Substitutions in a Helical Minibinder against Sortase

The target was a sortase, a member of an enzyme family best known for attaching proteins to bacterial cell surfaces; the sequence shown may be one domain of it.

Target sequence: MRLYHSSSVVVERPDLDHSRKYLDFGRGFYLTSILEQAQRYGDRFKRRGKDAWLNAYEFSYDETEWNVLRFDAYDKAWLDFISKCRAGEDDSNYDLVIGGIANDRVFLTLDRYLTGEITLSEALGLLEFVTPNIQYCVRSEEMLHRCLTYVESERL

The chosen site poses a mixed chemical problem. Part of it is greasy, lined by the target's W78, L79, V106, F107, L110, L120, L124 and L127. Around this lie charged groups: the target's R20, R44, R48 and R86 are positive, while its D24, E89 and D111 are negative. A binder must therefore bury nonpolar side chains in one region and match charges in another. The starting binder was a 63-residue minibinder that used two helices and a short C-terminal tail.

Starting binder sequence: DDDDDDDDDEEAEELYEFLRSRFVDVYRSLKKQKNPEAEILLIIFVLIFIREMRELDMLLSKY

Backbone model:
Amino acid sequence: MRLYHSSSVVVERPDLDHSRKYLDFGRGFYLTSILEQAQRYGDRFKRRGKDAWLNAYEFSYDETEWNVLRFDAYDKAWLDFISKCRAGEDDSNYDLVIGGIANDRVFLTLDRYLTGEITLSEALGLLEFVTPNIQYCVRSEEMLHRCLTYVESERL
Amino acid sequence: DDDDDDDDDEEAEELYEFLRSRFVDVYRSLKKQKNPEAEILLIIFVLIFIREMRELDMLLSKY
Repeated sequence: MRLYHSSSVVVERPDLDHSRKYLDFGRGFYLTSILEQAQRYGDRFKRRGKDAWLNAYEFSYDETEWNVLRFDAYDKAWLDFISKCRAGEDDSNYDLVIGGIANDRVFLTLDRYLTGEITLSEALGLLEFVTPNIQYCVRSEEMLHRCLTYVESERL
Repeated sequence: DDDDDDDDDEEAEELYEFLRSRFVDVYRSLKKQKNPEAEILLIIFVLIFIREMRELDMLLSKY
């Protein structure tokens, strides 16, 4: 499948040492299948006066070979996992985590709760109806080297 | 231009470490509490923290 990663540099050979440790799904190489999402993320580098590159890869793996975690919604399980990762208390050994990254739709729902427009129960229920922005977090060097193949980069 | 970028990165790293340290303290305090109110507060703090950290995550990213 085709995946994208936007960065200030061309990334022909991604590695985990360049990733920060406490991201939503922990240390990993984050990719999206949604071209427009990668382009919007890349525009942020341009607003900082940096180069912006759209890096493209082919990704293929056998689900029976790898330890894969998948979230289909912004639900309790997702919240628990991202909480652990951000706090540095994740002790899992997943090679790949697939799920939504918190986005403007999630934050809008949070604001509706904080302003008193809706209850917490209503907010959590609404979050499960938000379509997740699909992210692929590759968390192991072995999977990066065996399953992800660089294709090309385009200056944005 | 490069000097300004280096100063911004250093300040951003200091801010990142400060905010995350406060978040970790709150996270651990709420996890010790075994009640529904602490779970609710944890959810809210996690989402607020992620929202505030988005710009710092990108600013400090190597790629």

Every structure, and every effect on binding, was computed rather than measured.

The first candidate carried I44L, R54K and Y63Q. It seems from the predictions that these substitutions, placed together in the parent sequence, were inconsequential for binding, and the parent was kept. On helix 2, L44 exchanged the target's L110 for L120 and still met Y113. K54 kept the salt bridge to the target's D24, as expected of a side chain with the same charge. In the tail, Y63 had touched V9, V11, P14, H18 and F29 and hydrogen-bonded to D15; Q63 kept only V11 and H18, with a hydrogen bond to H18.

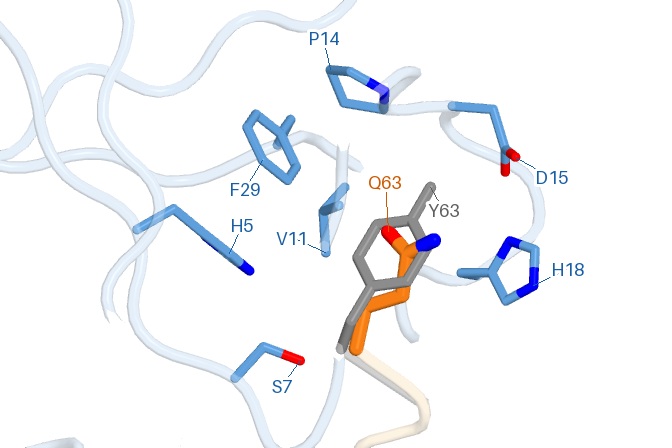
Close-up of Y63Q, old side chain gray and new one orange, with target residues in blue, including V11, D15 and H18. In every panel, a dashed line is a polar contact in that particular model; some don't hold up in repeat predictions, and the text doesn't count them.

The next candidate combined L47W, K62S and Y63T. As a result of these substitutions, predicted affinity decreased, and the parent stayed in place. W47, on helix 2, lost the target's W78 but reached A123, L124 and L127. In the tail, the backbone of S62 hydrogen-bonded to S7, while T63 had only faint contacts where Y63 had made many. Threonine is probably too short to replace tyrosine there, though the three changes cannot be separated.

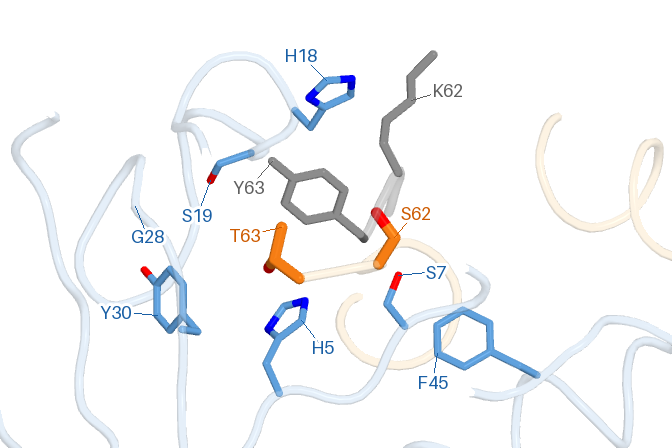
Close-up of Y63T and K62S beside the target's H5, S7, H18 and Y30.

L60F was then tested alone, near the end of helix 2. Computed for L60F: weaker binding to the target, so the parent sequence was retained. Both L60 and F60 rested against the target's R20. The one recorded loss was elsewhere, where the binder's own R20 gave up a hydrogen bond to the backbone of the target's R86. Perhaps the bulkier ring disturbed the neighboring contacts.

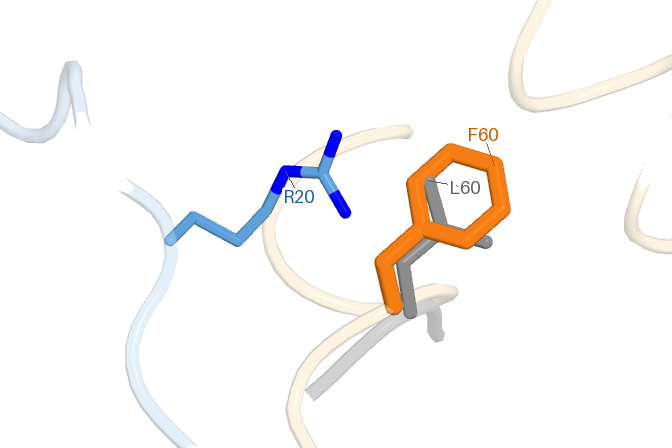
Close-up of L60F against the target's R20.

I43V and R51W, both on helix 2, came next. I43V plus R51W on the target: probable impairment, by prediction, and the parent was unchanged. V43 still met the target's L79. W51 still covered F107, but the salt bridge from R51 to D111 was gone, and tryptophan has no charge with which to restore it; that loss may have contributed. The binder's R54 also shifted its salt bridge from the target's D24 to D104.

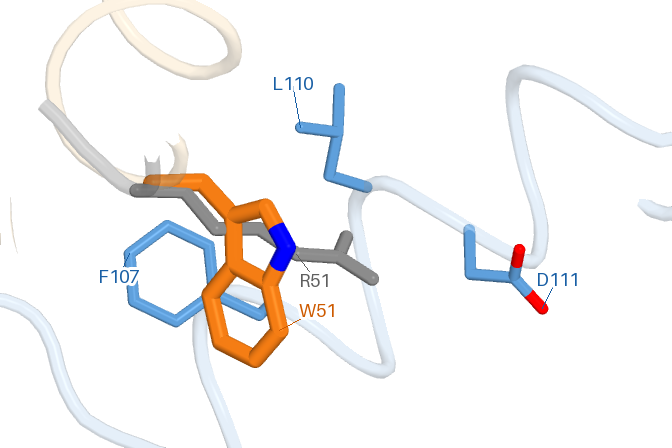
Close-up of R51W near the target's F107, L110 and D111.

Another candidate joined L47Y to Y63Q. What this pair did, basically, was boost predicted binding, and it became the new parent sequence. Y47 kept the target's W78, L79 and L110 and added V106 and L127, which suggests that a larger aromatic side chain filled this greasy region more fully. Q63 gave up the bonds to D15 but kept V11 and H18, and its backbone hydrogen-bonded to H5. The gain belongs to the pair, since neither substitution was tested alone.

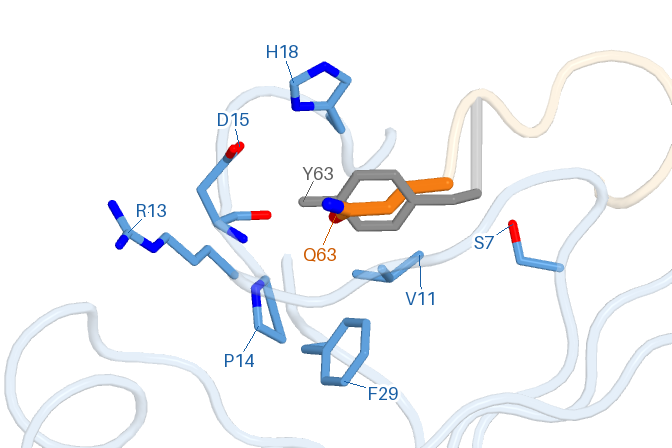
Close-up of Y63Q with the target's V11, P14, D15, H18 and F29.

Y16R, on helix 1, was paired with L60Y, on helix 2. Given Y16R plus L60Y, the variant was expected to fall far short of the parent sequence in binding the target, and it was set aside. Y16 and L60 had both rested against the target's R20. The model placed neither replacement with confidence, so there were no new contacts to read. An arginine at position 16 would bring positive charge toward the target's positive R20, a likely source of repulsion.

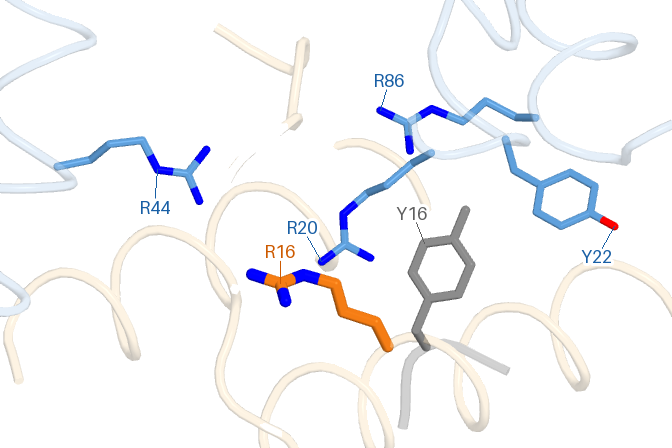
Close-up of Y16R with the target's R20, Y22, R44 and R86.

I43L, R54L and L60F were introduced together on helix 2. It seems that this trio, when placed in the parent sequence, was strongly unfavorable to predicted binding; the parent remained. I43 had met the target's L79 and L124, R54 had paired with D24, and L60 had lain on R20. None of the replacements was confidently positioned. Leucine at 54 cannot form the salt bridge to D24, which may be part of the cost, but the shares are unknown.

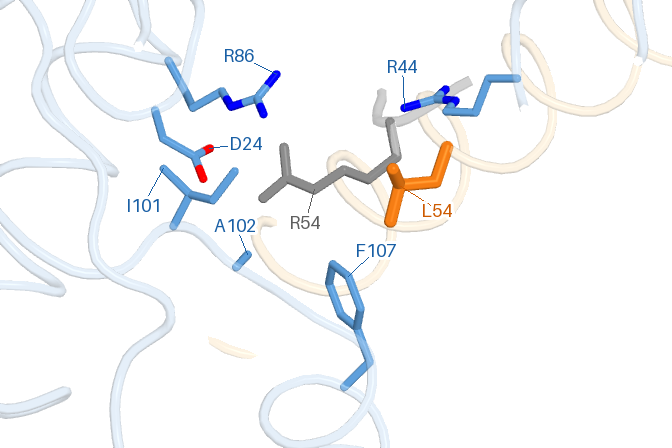
Close-up of R54L with the target's D24, R86, A102 and F107.

D8E, V46T and K62Q followed. As a result of these three substitutions, predicted affinity increased, and they were carried forward. Position 8, on helix 1, had no steady contact before or after. T46, on helix 2, kept the target's L79 and S83, and Q62 in the tail made only a faint contact with H18. Elsewhere, F23 gained S83, Y27 gained K84 and R54 gained I101. These contacts do not show which substitution helped.

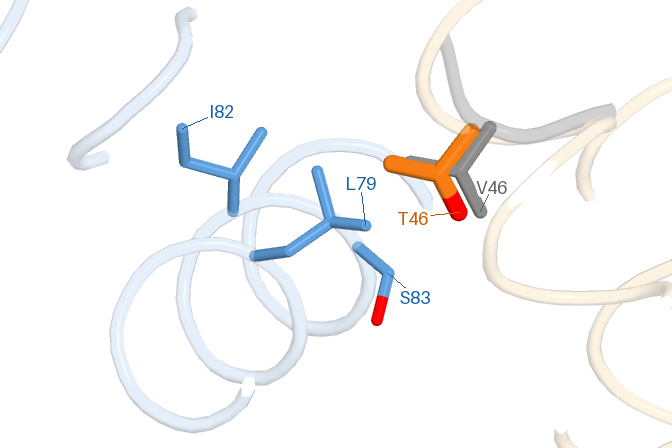
Close-up of V46T with the target's L79, I82 and S83.

Y47W and L60M were next. Computed for the two together: much weaker binding to the target, and the parent was kept. W47 lost the target's W78 and V106 while gaining A123 and L124; M60 still lay on R20. Tryptophan's greater bulk may have fitted this region less well than tyrosine, although L60M could also have contributed.

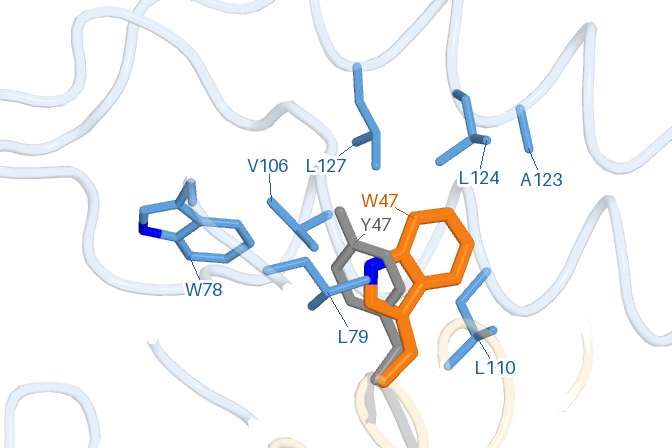
Close-up of Y47W among the target's W78, L79, V106, L110 and L124.

A further candidate carried Y47H, I50E and M53Y, all on helix 2. Y47H plus I50E plus M53Y on the target: probable severe impairment, by prediction, with no change of parent. Y47 had spanned the greasy region, I50 had covered the target's F107, and M53 had made only slight contact with R86. No replacement had a trustworthy position. Burying a charged glutamate beside F107 would probably be costly.

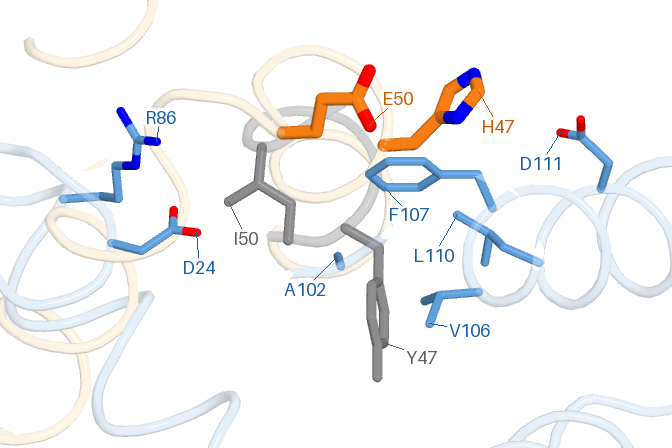
Close-up of Y47H and I50E, laid onto the earlier design's pose, with the target's V106, F107, L110 and D111.

E13R, on helix 1, was tried with L42Y, on helix 2. What this pair did, basically, was reduce predicted binding, so the parent stood. Y42 gained contact with the target's K76, D80 and S83, including hydrogen bonds to D80 and S83. Against that, E13 had formed a salt bridge with the target's R20, and R13 had no steady contact. Reversing the charge opposite R20 may have outweighed the gains; R54 also lost its salt bridge to D24.

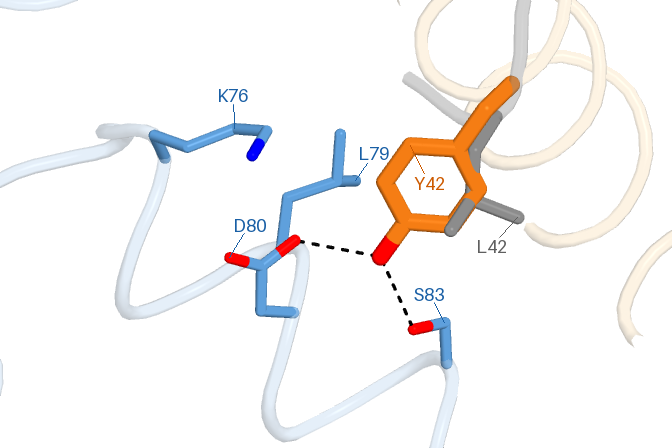
Close-up of L42Y with the target's K76, L79, D80 and S83.

Y47S was tested by itself. Given Y47S, the variant was expected to fall far short of the parent sequence in binding the target, and it was not adopted. Of the five target residues touched by Y47 (W78, L79, V106, L110 and L127), S47 kept only L110. Serine is small and polar, so it probably left much of the greasy surface uncovered.

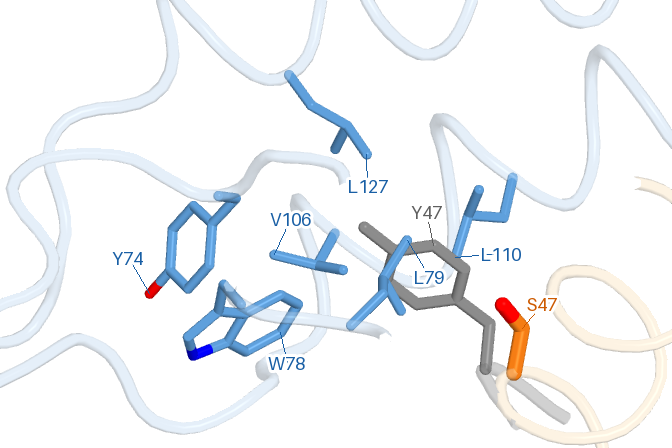
Close-up of Y47S with the target's W78, L79, V106, L110 and L127.

M58F, on helix 2, was also a single substitution. It seems that M58F, when placed in the parent sequence, was favorable to predicted binding, and it was carried forward. M58 had touched the target's Y41, R44 and F45; F58 kept all three and added R48. A flat aromatic ring probably suits this mixture of aromatic and arginine side chains. The change came despite the loss of the hydrogen bond from Q63 to H18.

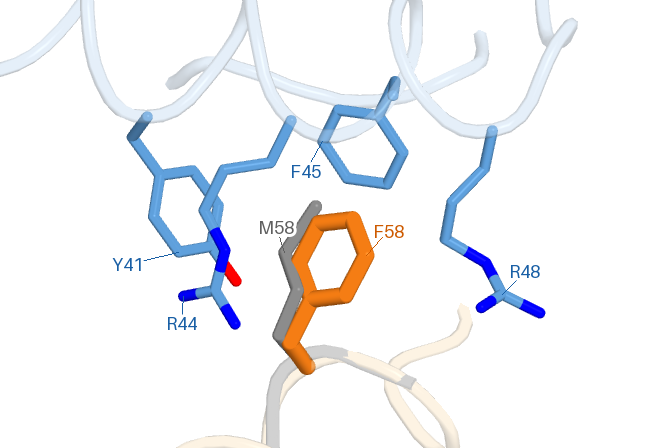
Close-up of M58F with the target's Y41, R44, F45 and R48.

R20H and F23Y, on helix 1, were combined with R54E, on helix 2. As a result of the three, predicted affinity decreased, and the parent was retained. H20 kept the target's Y22 and a hydrogen bond to the backbone of R86 but lost the one to A87. Y23 lost S83. E54 formed a salt bridge with R44 in place of the one to D24; its negative charge would repel D24, a plausible but unisolated cause.

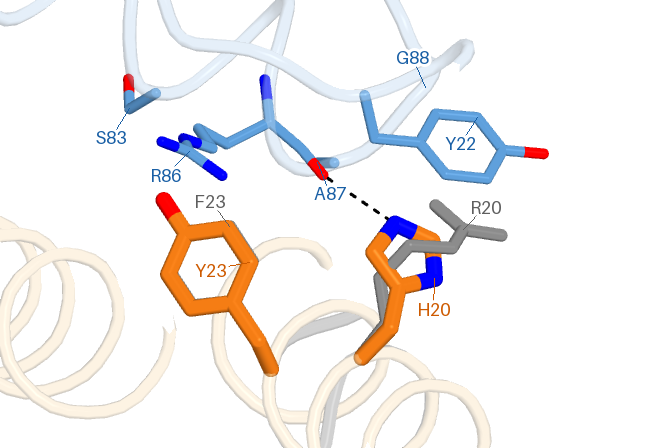
Close-up of R20H and F23Y with the target's Y22, S83, R86 and A87.

E39Y, on helix 2, was joined to Q63L in the tail. Computed for the pair: weaker binding to the target, and the parent remained. Y39 gained the target's K76 and a hydrogen bond to D80. L63 kept H18 and the backbone hydrogen bond to H5 but lost V11. These modest changes do not fully explain the result.

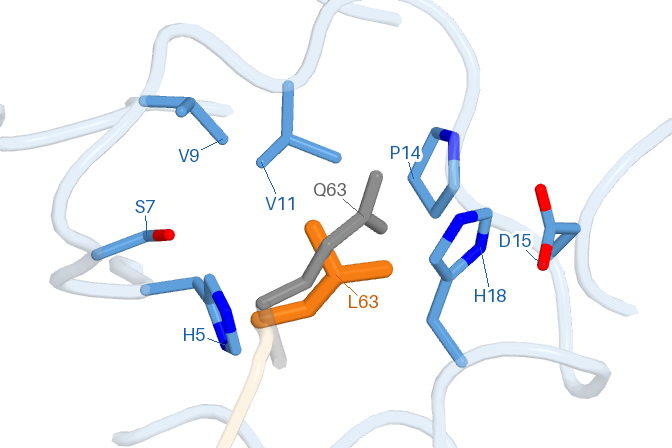
Close-up of Q63L with the target's H5, V11, D15 and H18.

Y16R returned, this time with R51P. Y16R plus R51P on the target: probable severe impairment, by prediction, and the parent was kept. Y16 had met the target's R20, while R51 had covered F107 and paired with D111. Neither new residue was placed reliably. Proline tends to break helices, and position 51 lies within one, but Y16R may also have done harm.

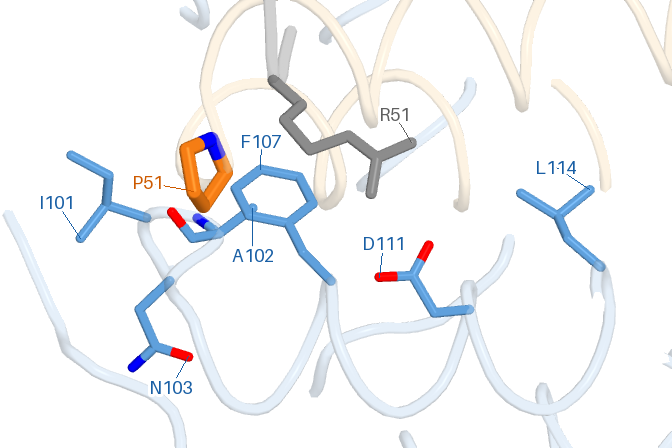
Close-up of R51P, laid onto the earlier design's pose, with the target's A102, F107 and D111.

Y16W and R20H, both on helix 1, were then combined. What this pair did, basically, was leave predicted binding as it was, so the parent was not replaced. W16 kept the target's R20 and added Y22. H20 kept Y22 and the hydrogen bond to the backbone of R86, losing only that to A87. Keeping an aromatic residue at 16 may have helped to preserve the interface.

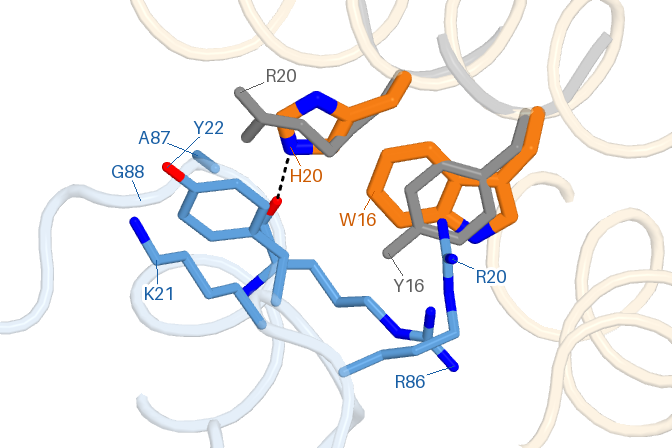
Close-up of R20H and Y16W with the target's R20, Y22, R86 and A87.

The best design overall was therefore the parent sequence that held M58F, together with D8E, V46T, L47Y, K62Q and Y63Q. It was predicted to bind far better than the starting binder.

Final binder sequence: DDDDDDDEDEEAEELYEFLRSRFVDVYRSLKKQKNPEAEILLIIFTYIFIREMRELDFLLSQQ

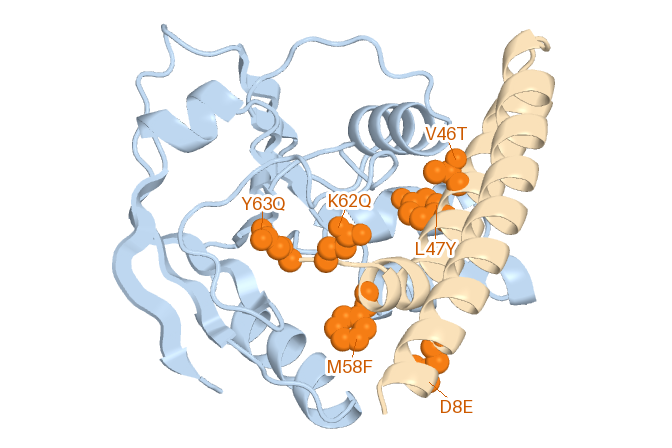
The whole final complex, target pale blue and binder pale orange, with the side chains that differ from the start as orange spheres.

What this target wants, according to the predictions, is a binder whose second helix does most of the greasy work. Position 47 is central: tyrosine is favored, serine alone was very costly, and tryptophan and histidine appeared only in weaker combinations. Position 58 favors a phenylalanine against the target's Y41, R44, F45 and R48. Positions 43 and 50 supply nonpolar contacts, and a charge at 50 is best avoided. Leucine is the safest choice at 60, since phenylalanine alone weakened predicted binding.

Charge must be matched around this core. The predictions favor a positive residue at 54, near the target's D24, and arginine at 51, facing D111; an acidic residue at 13 suits the target's R20. At 16, an aromatic residue is preferable to arginine, which failed in both combinations that contained it. In the tail, glutamine at 63 is well tolerated, while threonine and leucine appeared only in weaker candidates. Most of these charge and tail lessons rest on substitutions made together, so they are guides rather than settled rules.